Engineer: The target is a peptidase from Paenibacillus sp. Soil787, possibly just one domain of it: MDYIDITSENPQILYDYPIVCIFGGDPFYLLDEIKKAKVDDILIDIKERGGSIVMGHSSGAAVLGKTIIHANILHPEWNNIGLADFDAIGIIQEIILPHHNRYHGREQTLVDLEMKENIKLTRIEDGHYLVI

The starting binder is a nanobody, numbered sequentially along its chain: QVQLQESGGGLVQAGGSLRLSCAASGRTLSINTMGWFRQAPGKEREFVATVDWLDGSTVYADFVKGRFTLSRDNAKNMVYLQMNSLKPEDTAVYYCGATLQSITVSGSGAPYYWGQGTQVTVSS

Here is the predicted structure of the unmutated complex.
């Protein structure tokens, strides 16, 4: 690899690879960049065609799901760019919470969020990837 | 892209202290993790300490716990490694390293961006 800077490279090259993996720390910045470059459309098309694997780690896993609204509710201070539209890539209709192990002692906060927002969080621990 | 610049290396006697600094510049909003690795002559580069750029959590290698402290200045995009109780076996080139938010192909992990390194020499 190759890695691809989606702000300056042609994302069409993603069609040529058998494995595409998304890494990220700041979910708001990452999602904004993906949507601006139309990488979300490409990833959905790659999945629909078959033959390639799409993976996500950390915030890269979170952005593959339905929404990152939970990240903004849990960590509004992380939203430095002021993202207002939390609809994510939507390859999978789950809502992904990465780094669940870092919420030790705070599980009730997650349960309360699920009830208040009427959502279900799919919890992923450190070191695990979402594979689609 | 990000650029990483280390400073603070030098020669110190065993038992002494040094403070390494690393400045990040460029597209710093894209940083995922940042920290320190070291490489002694004839050895592989080894992990020393990292900090998660978003939530500030730190991880240390077992061999440096209690002697080295990693800290971060958010306003300046700086990380620091305070090295105390230095031993001759700590002699190495110390590299500042960072990972970025990225899309990778072919299944490789996220690559590190490296500074040029700063020499730390601990004499007996």
């Amino acid at each position: 690899m190759d890695y691809i800077d989606i702000t300056s490279e042609n994302p069409q090259i993603l069609y040529d690879y058998p494995i595409v993996c998304i890494f990220g720390g700041d979910p708001f910045y990452l999602l904004d960049e993906i949507k601006k470059a139309k990488v979300d459309d490409i990833l959905i098309d790659i999945k629909e065609r078959g033959g390639s694997i799409v993976m996500g780690h950390s915030s890269g896993a979170a952005v593959l799901g339905k929404t990152i609204i939970h990240a903004n509710i849990l960590h509004p201070e992380w939203n430095n760019i002021g993202l207002a539209d939390f609809d994510a890539i939507g390859i999978i209709q789950e809502i992904i919470l990465p780094h669940h192990n870092r919420y030790h002692g705070r599980e009730q906060t997650l349960v309360d969020l699920e009830m208040k927002e009427n959502i279900k969080l799919t919890r992923i621990e450190d070191g695990h990837y979402l594979v689609i | 892209q990000v650029q990483l610049q280390e400073s603070g290396g030098g020669l110190v006697q065993a038992g002494g202290s040094l403070r390494l600094s690393c400045a990040a510049s460029g597209r710093t909003l894209s940083i995922n993790t940042m920290g320190w690795f070291r490489q002694a002559p004839g050895k592989e580069r080894e992990f020393v300490a990292t900090v998660d750029w978003l939530d500030g959590s730190t991880v240390y290698a077992d061999f440096v716990k209690g002697r080295f402290t990693l800290s971060r200045d958010n306003a300046k995009n700086m990380v620091y490694l305070q090295m105390n109780s230095l031993k001759p076996e700590d002699t190495a080139v110390y590299y500042c390293g960072a990972t970025l938010q990225s899309i990778t192909v072919s299944g490789s992990g996220a690559p590190y961006y490296w500074g040029q390194g700063t020499q730390v020499t601990v004499s007996s």

Where do they meet?

Analyst: The binder's CDR3 forms backbone hydrogen bonds with the target's Asp2, Ile4, Cys21 and Phe23. CDR1 reaches target Asp5 and Tyr29, while CDR2 meets target Trp78 and Arg102. All structures and outcomes here are computed, with no experimental check.

Engineer: Taking the starting design as the incumbent, what does p.Leu54Tyr do in CDR2?

Analyst: It is computed to be unfavorable. The leucine rests against target Gly25, Asp26 and Trp78. A rigid aromatic ring may fit poorly there, though the variant has no reliable pose to show it.

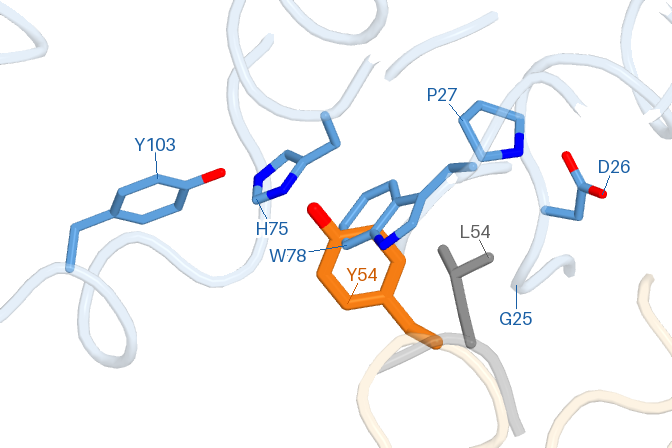
Swap p.Leu54Tyr, overlaid on the incumbent's pose near target Gly25, Asp26 and Trp78, with the old side chain gray, the new one orange and target residues blue. These views use one predicted model apiece and draw its polar contacts as dashes; a bond that most other predictions lack is treated as absent in the text.

Engineer: And p.Asn32Lys, in CDR1?

Analyst: That swap is computed to be unfavorable. The asparagine only grazes target Gly24 and Gly25. The variant's placement is uncertain, but a glycine loop offers little to complement a long, charged lysine.

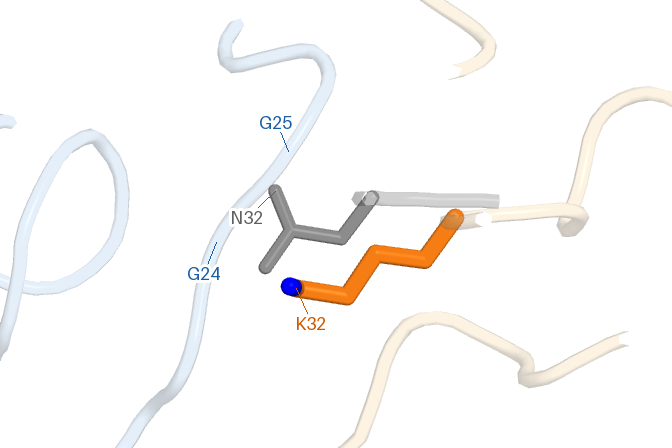
Swap p.Asn32Lys beside target Gly24 and Gly25.

Engineer: How does p.Thr104Trp fare in CDR3?

Analyst: The computed effect is unfavorable. The threonine lies against target Phe23 and pairs its backbone with target Cys21. Tryptophan yields no dependable pose, perhaps because its bulk keeps the backbones apart.

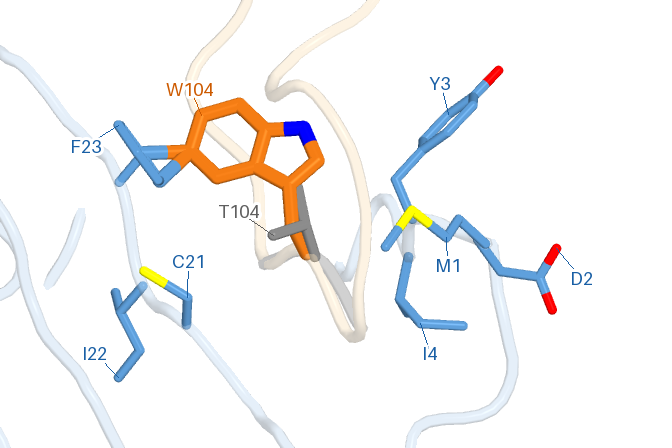
Swap p.Thr104Trp near target Cys21 and Phe23.

Engineer: What about its neighbor, with p.Ile103Leu?

Analyst: It too is computed to be unfavorable, and the pose becomes uncertain. The isoleucine touches target Ile6 and shares a backbone hydrogen bond with target Ile4. Leucine is equally large, so shape probably matters: isoleucine branches next to the backbone, which suits an extended chain.

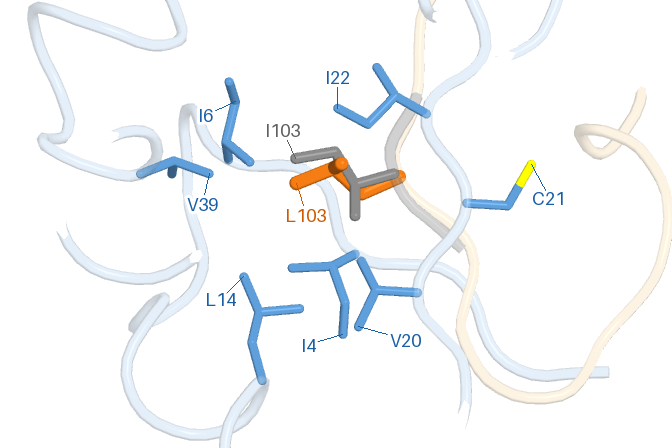
Swap p.Ile103Leu among target Ile4, Ile6 and Leu14.

Engineer: What happens with p.Gln101Arg, also in CDR3?

Analyst: The variant is computed to be strongly unfavorable. The glutamine nestles against target Gly24, Gly25, Asp26 and Leu30, hydrogen-bonding to the backbone of Gly25 and Asp26. Arginine cannot be placed with confidence, and may be too long for that niche despite the nearby acid.

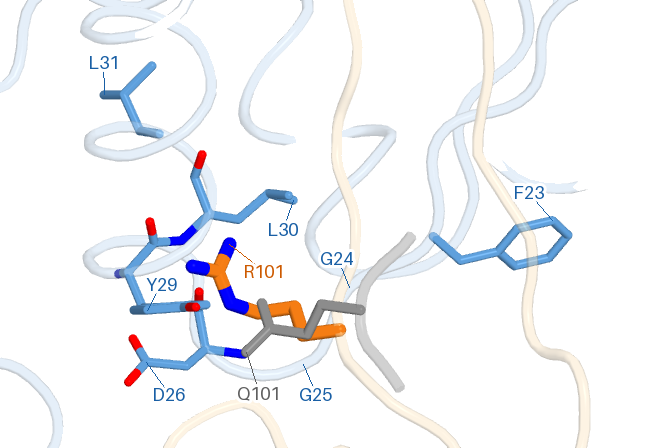
Swap p.Gln101Arg, overlaid on the incumbent's pose near target Gly25, Asp26 and Leu30.

Engineer: And p.Leu29Arg, in CDR1?

Analyst: This one is computed to be strongly favorable and becomes the incumbent. Both side chains lie against target Tyr29, but arginine can offer a positive charge to the aromatic ring, which may help. The surroundings shift too: binder Asn32 settles on target Gly24, and binder Ser57 on target Arg102. Binder Gln101 gains target Tyr29 while giving up its Gly25 contact and both hydrogen bonds to that loop.

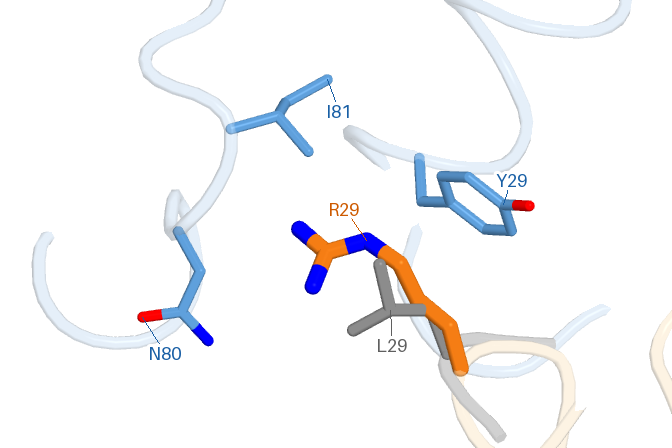
Swap p.Leu29Arg beside target Tyr29.

Engineer: With Arg29 in place, how does p.Ile103Thr do?

Analyst: It is computed to be very unfavorable, with no trustworthy pose. Threonine keeps the branching but is smaller and polar, a likely mismatch for target Ile6. Together with the leucine result, this suggests a need for both shape and hydrophobicity.

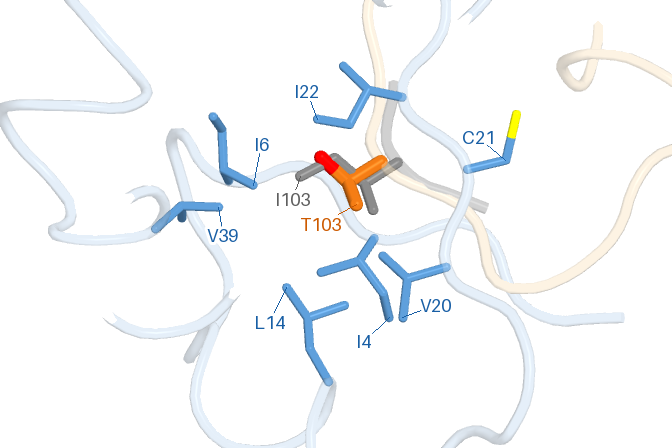
Swap p.Ile103Thr among target Ile4, Ile6 and Leu14.

Engineer: What of p.Ala110Arg, later in CDR3?

Analyst: The computed result is strongly unfavorable. Arginine touches target Phe23 just as alanine does, but the binder's contacts with target Gly24 through Asn32 and target Arg102 through Ser57 disappear. Binder Ser106 leaves target Asp2 for a backbone bond with Ile19, and binder Ser108 takes over at Asp2. The larger side chain seems to reseat the loop.

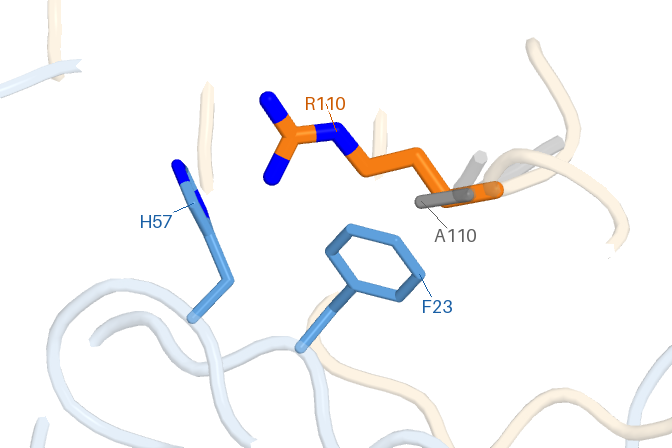
Swap p.Ala110Arg near target Phe23 and His57.

Engineer: And p.Pro111Gly, one position along?

Analyst: It is computed to be unfavorable. The proline ring leans on target Tyr3, whereas glycine offers that residue a hydrogen bond from its backbone. The bond apparently fails to repay the lost packing and rigidity.

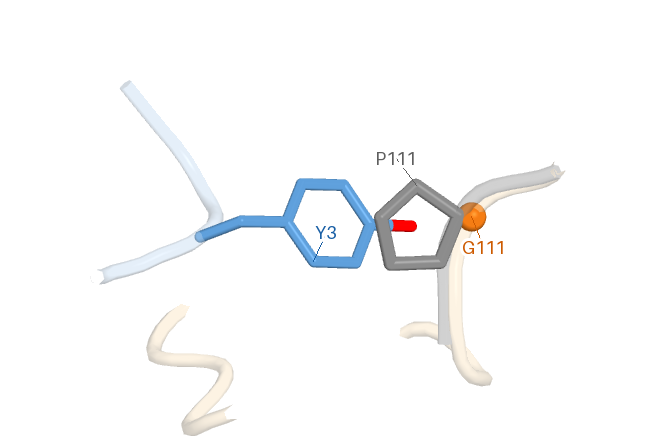
Swap p.Pro111Gly beside target Tyr3.

Engineer: How about p.Val105Ile, in the middle of CDR3?

Analyst: The swap is computed to be unfavorable. Both residues touch target Asp2 and Tyr17 and keep the backbone bond to Asp2, so the contacts leave the drop unexplained.

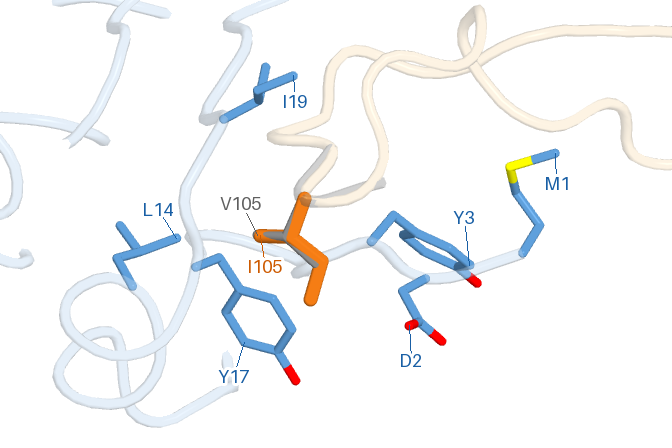
Swap p.Val105Ile near target Asp2 and Tyr17.

Engineer: And p.Val105Trp?

Analyst: Tryptophan is computed to be markedly unfavorable, leaving the pose unresolved. The space valine occupies by target Asp2 and Tyr17 is probably too tight for a double ring.

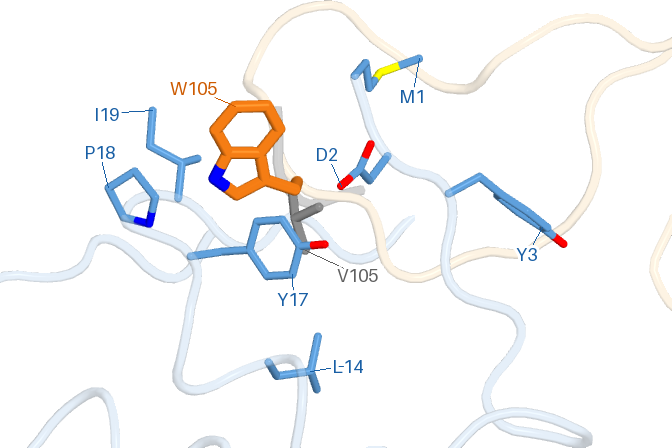
Swap p.Val105Trp near target Asp2, Tyr17 and Ile19.

Engineer: What does p.Val105Leu give?

Analyst: A strongly unfavorable computed outcome. Leucine keeps valine's contacts and adds target Tyr3. However, binder Gln101 slips from target Tyr29 and Leu30 toward Gly25, and binder Asn32 loses target Gly24. Extra bulk here may shift the rest of the interface.

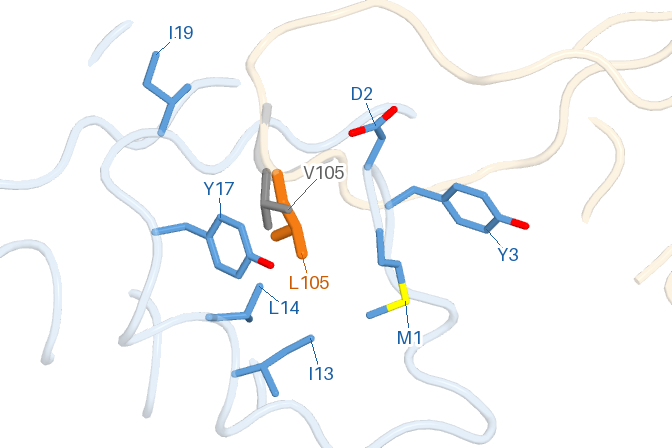
Swap p.Val105Leu near target Asp2, Tyr3 and Tyr17.

Engineer: Back in CDR1, what about p.Arg29Met?

Analyst: It is computed to be very unfavorable. Methionine still meets target Tyr29, but binder Asn32 loses target Gly24, and binder Gln101 moves from target Tyr29 back to Gly25 and Asp26. Since leucine and methionine both trail arginine, its charged tip probably matters.

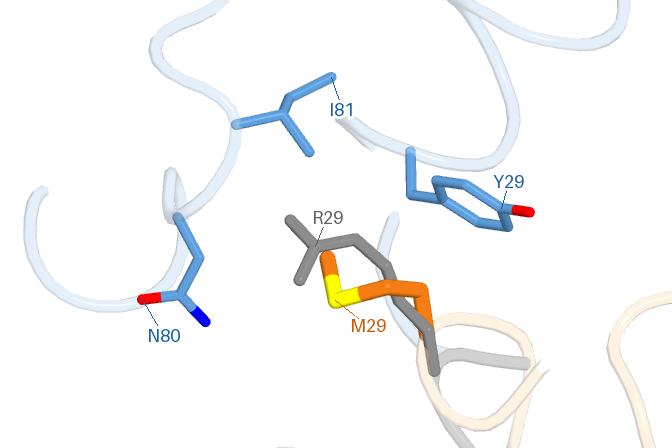
Swap p.Arg29Met beside target Tyr29.

Engineer: And p.Leu54Met, in CDR2?

Analyst: This variant is computed to be favorable and takes over as incumbent. Methionine preserves leucine's contacts with target Gly25, Asp26 and Trp78, and its backbone now hydrogen-bonds to Trp78. The flexible, unbranched side chain may let the loop sit closer.

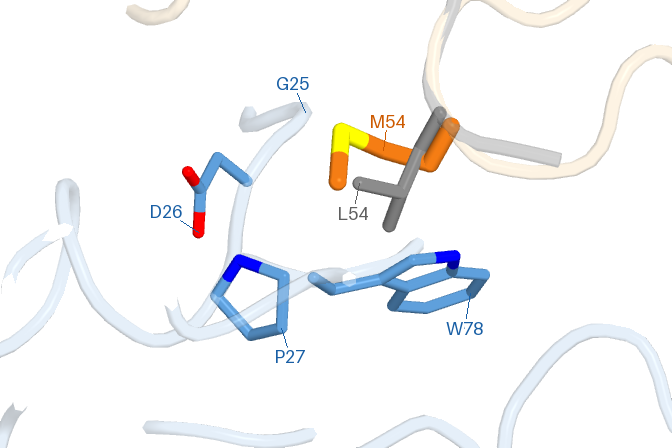
Swap p.Leu54Met near target Gly25, Asp26 and Trp78.

Engineer: Carrying Arg29 and Met54, how does p.Ala110Lys fare?

Analyst: Lysine is computed to be strongly unfavorable. It retains alanine's contact with target Phe23, and binder Tyr113 gains a hydrogen bond to target Tyr3. Yet binder Asp55 stops packing against target Arg102, and binder Ser106 leaves target Asp2. As with arginine, length or positive charge could be responsible.

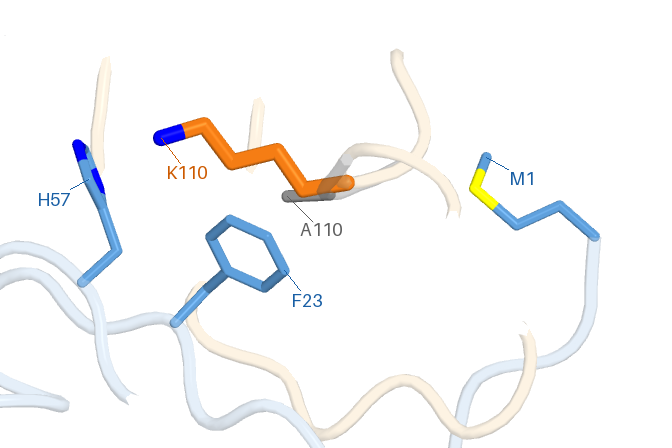
Swap p.Ala110Lys near target Phe23 and His57.

Engineer: What about p.Met54Tyr?

Analyst: The computed effect is strongly unfavorable. Tyrosine keeps target Gly25 and Trp78 and reaches Pro27 and His99, but gives up Asp26 and the hydrogen bond to Trp78. Binder Ser57 gains a hydrogen bond to target Arg102, while binder Gln101 loses one to target Glu33 and binder Asn32 and Asp52 lose packing. The ring seems to fit only by disturbing other contacts.

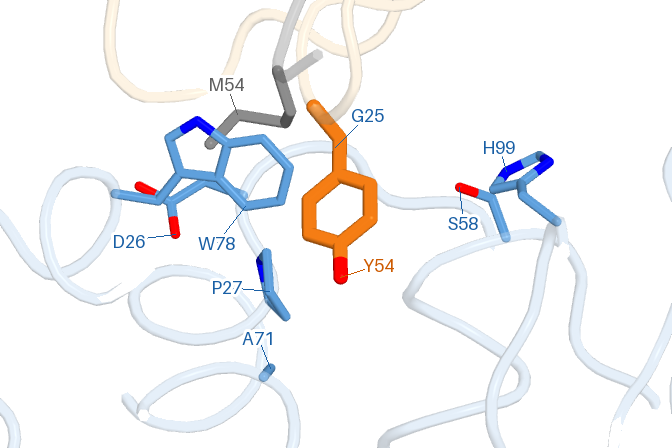
Swap p.Met54Tyr near target Pro27, Trp78 and His99.

Engineer: And p.Ser106Gly, in CDR3?

Analyst: It is computed to be about neutral, so the incumbent stays. Serine's contact with target Asp2 gives way to a backbone bond with target Ile19, and binder Tyr113 hydrogen-bonds to target Tyr3. The gains and the loss appear to cancel.

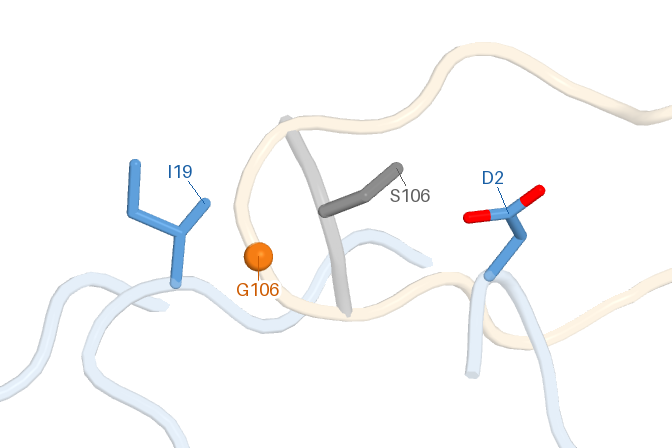
Swap p.Ser106Gly near target Asp2 and Ile19.

Engineer: How does p.Ser106Asn compare?

Analyst: Asparagine is computed to be favorable, making this the incumbent. In place of serine's contact with target Asp2, it hydrogen-bonds to the backbone of target Met1. Its amide plausibly has a reach that serine and glycine lack.

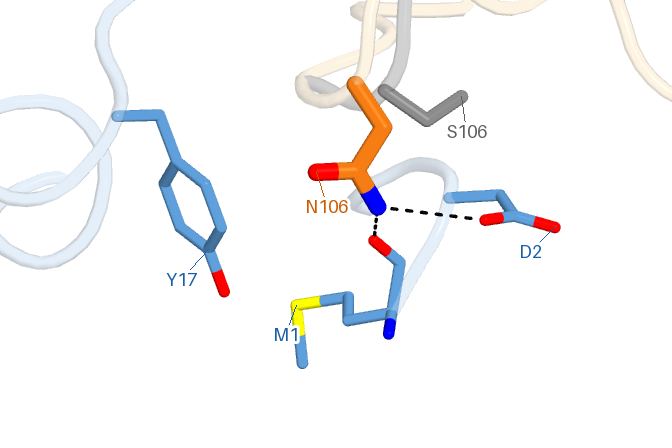
Swap p.Ser106Asn near target Met1 and Asp2.

Engineer: Which design is best overall?

Analyst: The one carrying p.Leu29Arg/p.Leu54Met/p.Ser106Asn. It is computed to be far more favorable than the start, with a confidently predicted interface: QVQLQESGGGLVQAGGSLRLSCAASGRTRSINTMGWFRQAPGKEREFVATVDWMDGSTVYADFVKGRFTLSRDNAKNMVYLQMNSLKPEDTAVYYCGATLQSITVNGSGAPYYWGQGTQVTVSS

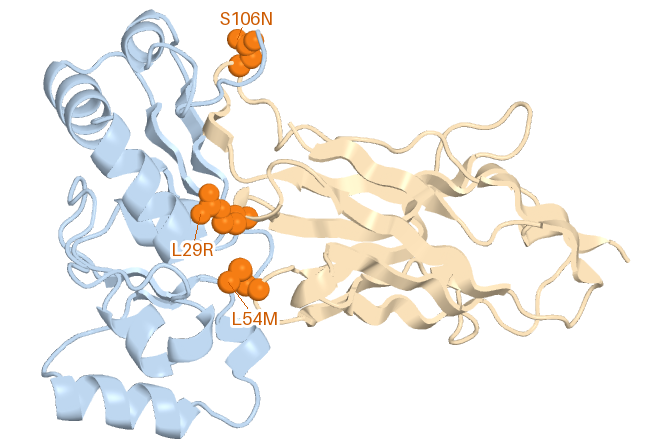
The final complex, with the target pale blue, the binder pale orange and the changed side chains as orange spheres.

Engineer: So what does this target want from a binder?

Analyst: The predictions favor a CDR3 whose residues 102 to 105 pair their backbone with target Phe23, Ile4, Cys21 and Asp2. That stretch prefers compact, branched side chains: Ile103 against target Ile6 and Leu14, Thr104 against Tyr3 and Phe23, and Val105 against Tyr17. Around it, they favor neutral Gln101 by target Leu30 and Glu33, Asn106 reaching target Met1, small Ala110 on target Phe23 and rigid Pro111 on target Tyr3.

In the other loops, they favor Arg29 on target Tyr29, short, polar Asn32 by the target's glycines, and flexible Met54 against target Trp78. Salt bridges from binder Arg27 to target Asp5, and from binder Asp52 and Asp55 to target Arg102, appear in both the starting and final models, though no swap tests them.

On the binder, the predictions argue against aromatic rings at 54, 104 and 105, long positive side chains at 32, 101 and 110, and glycine at 111. Even conservative swaps at Ile103 and Val105 are computed to be unfavorable.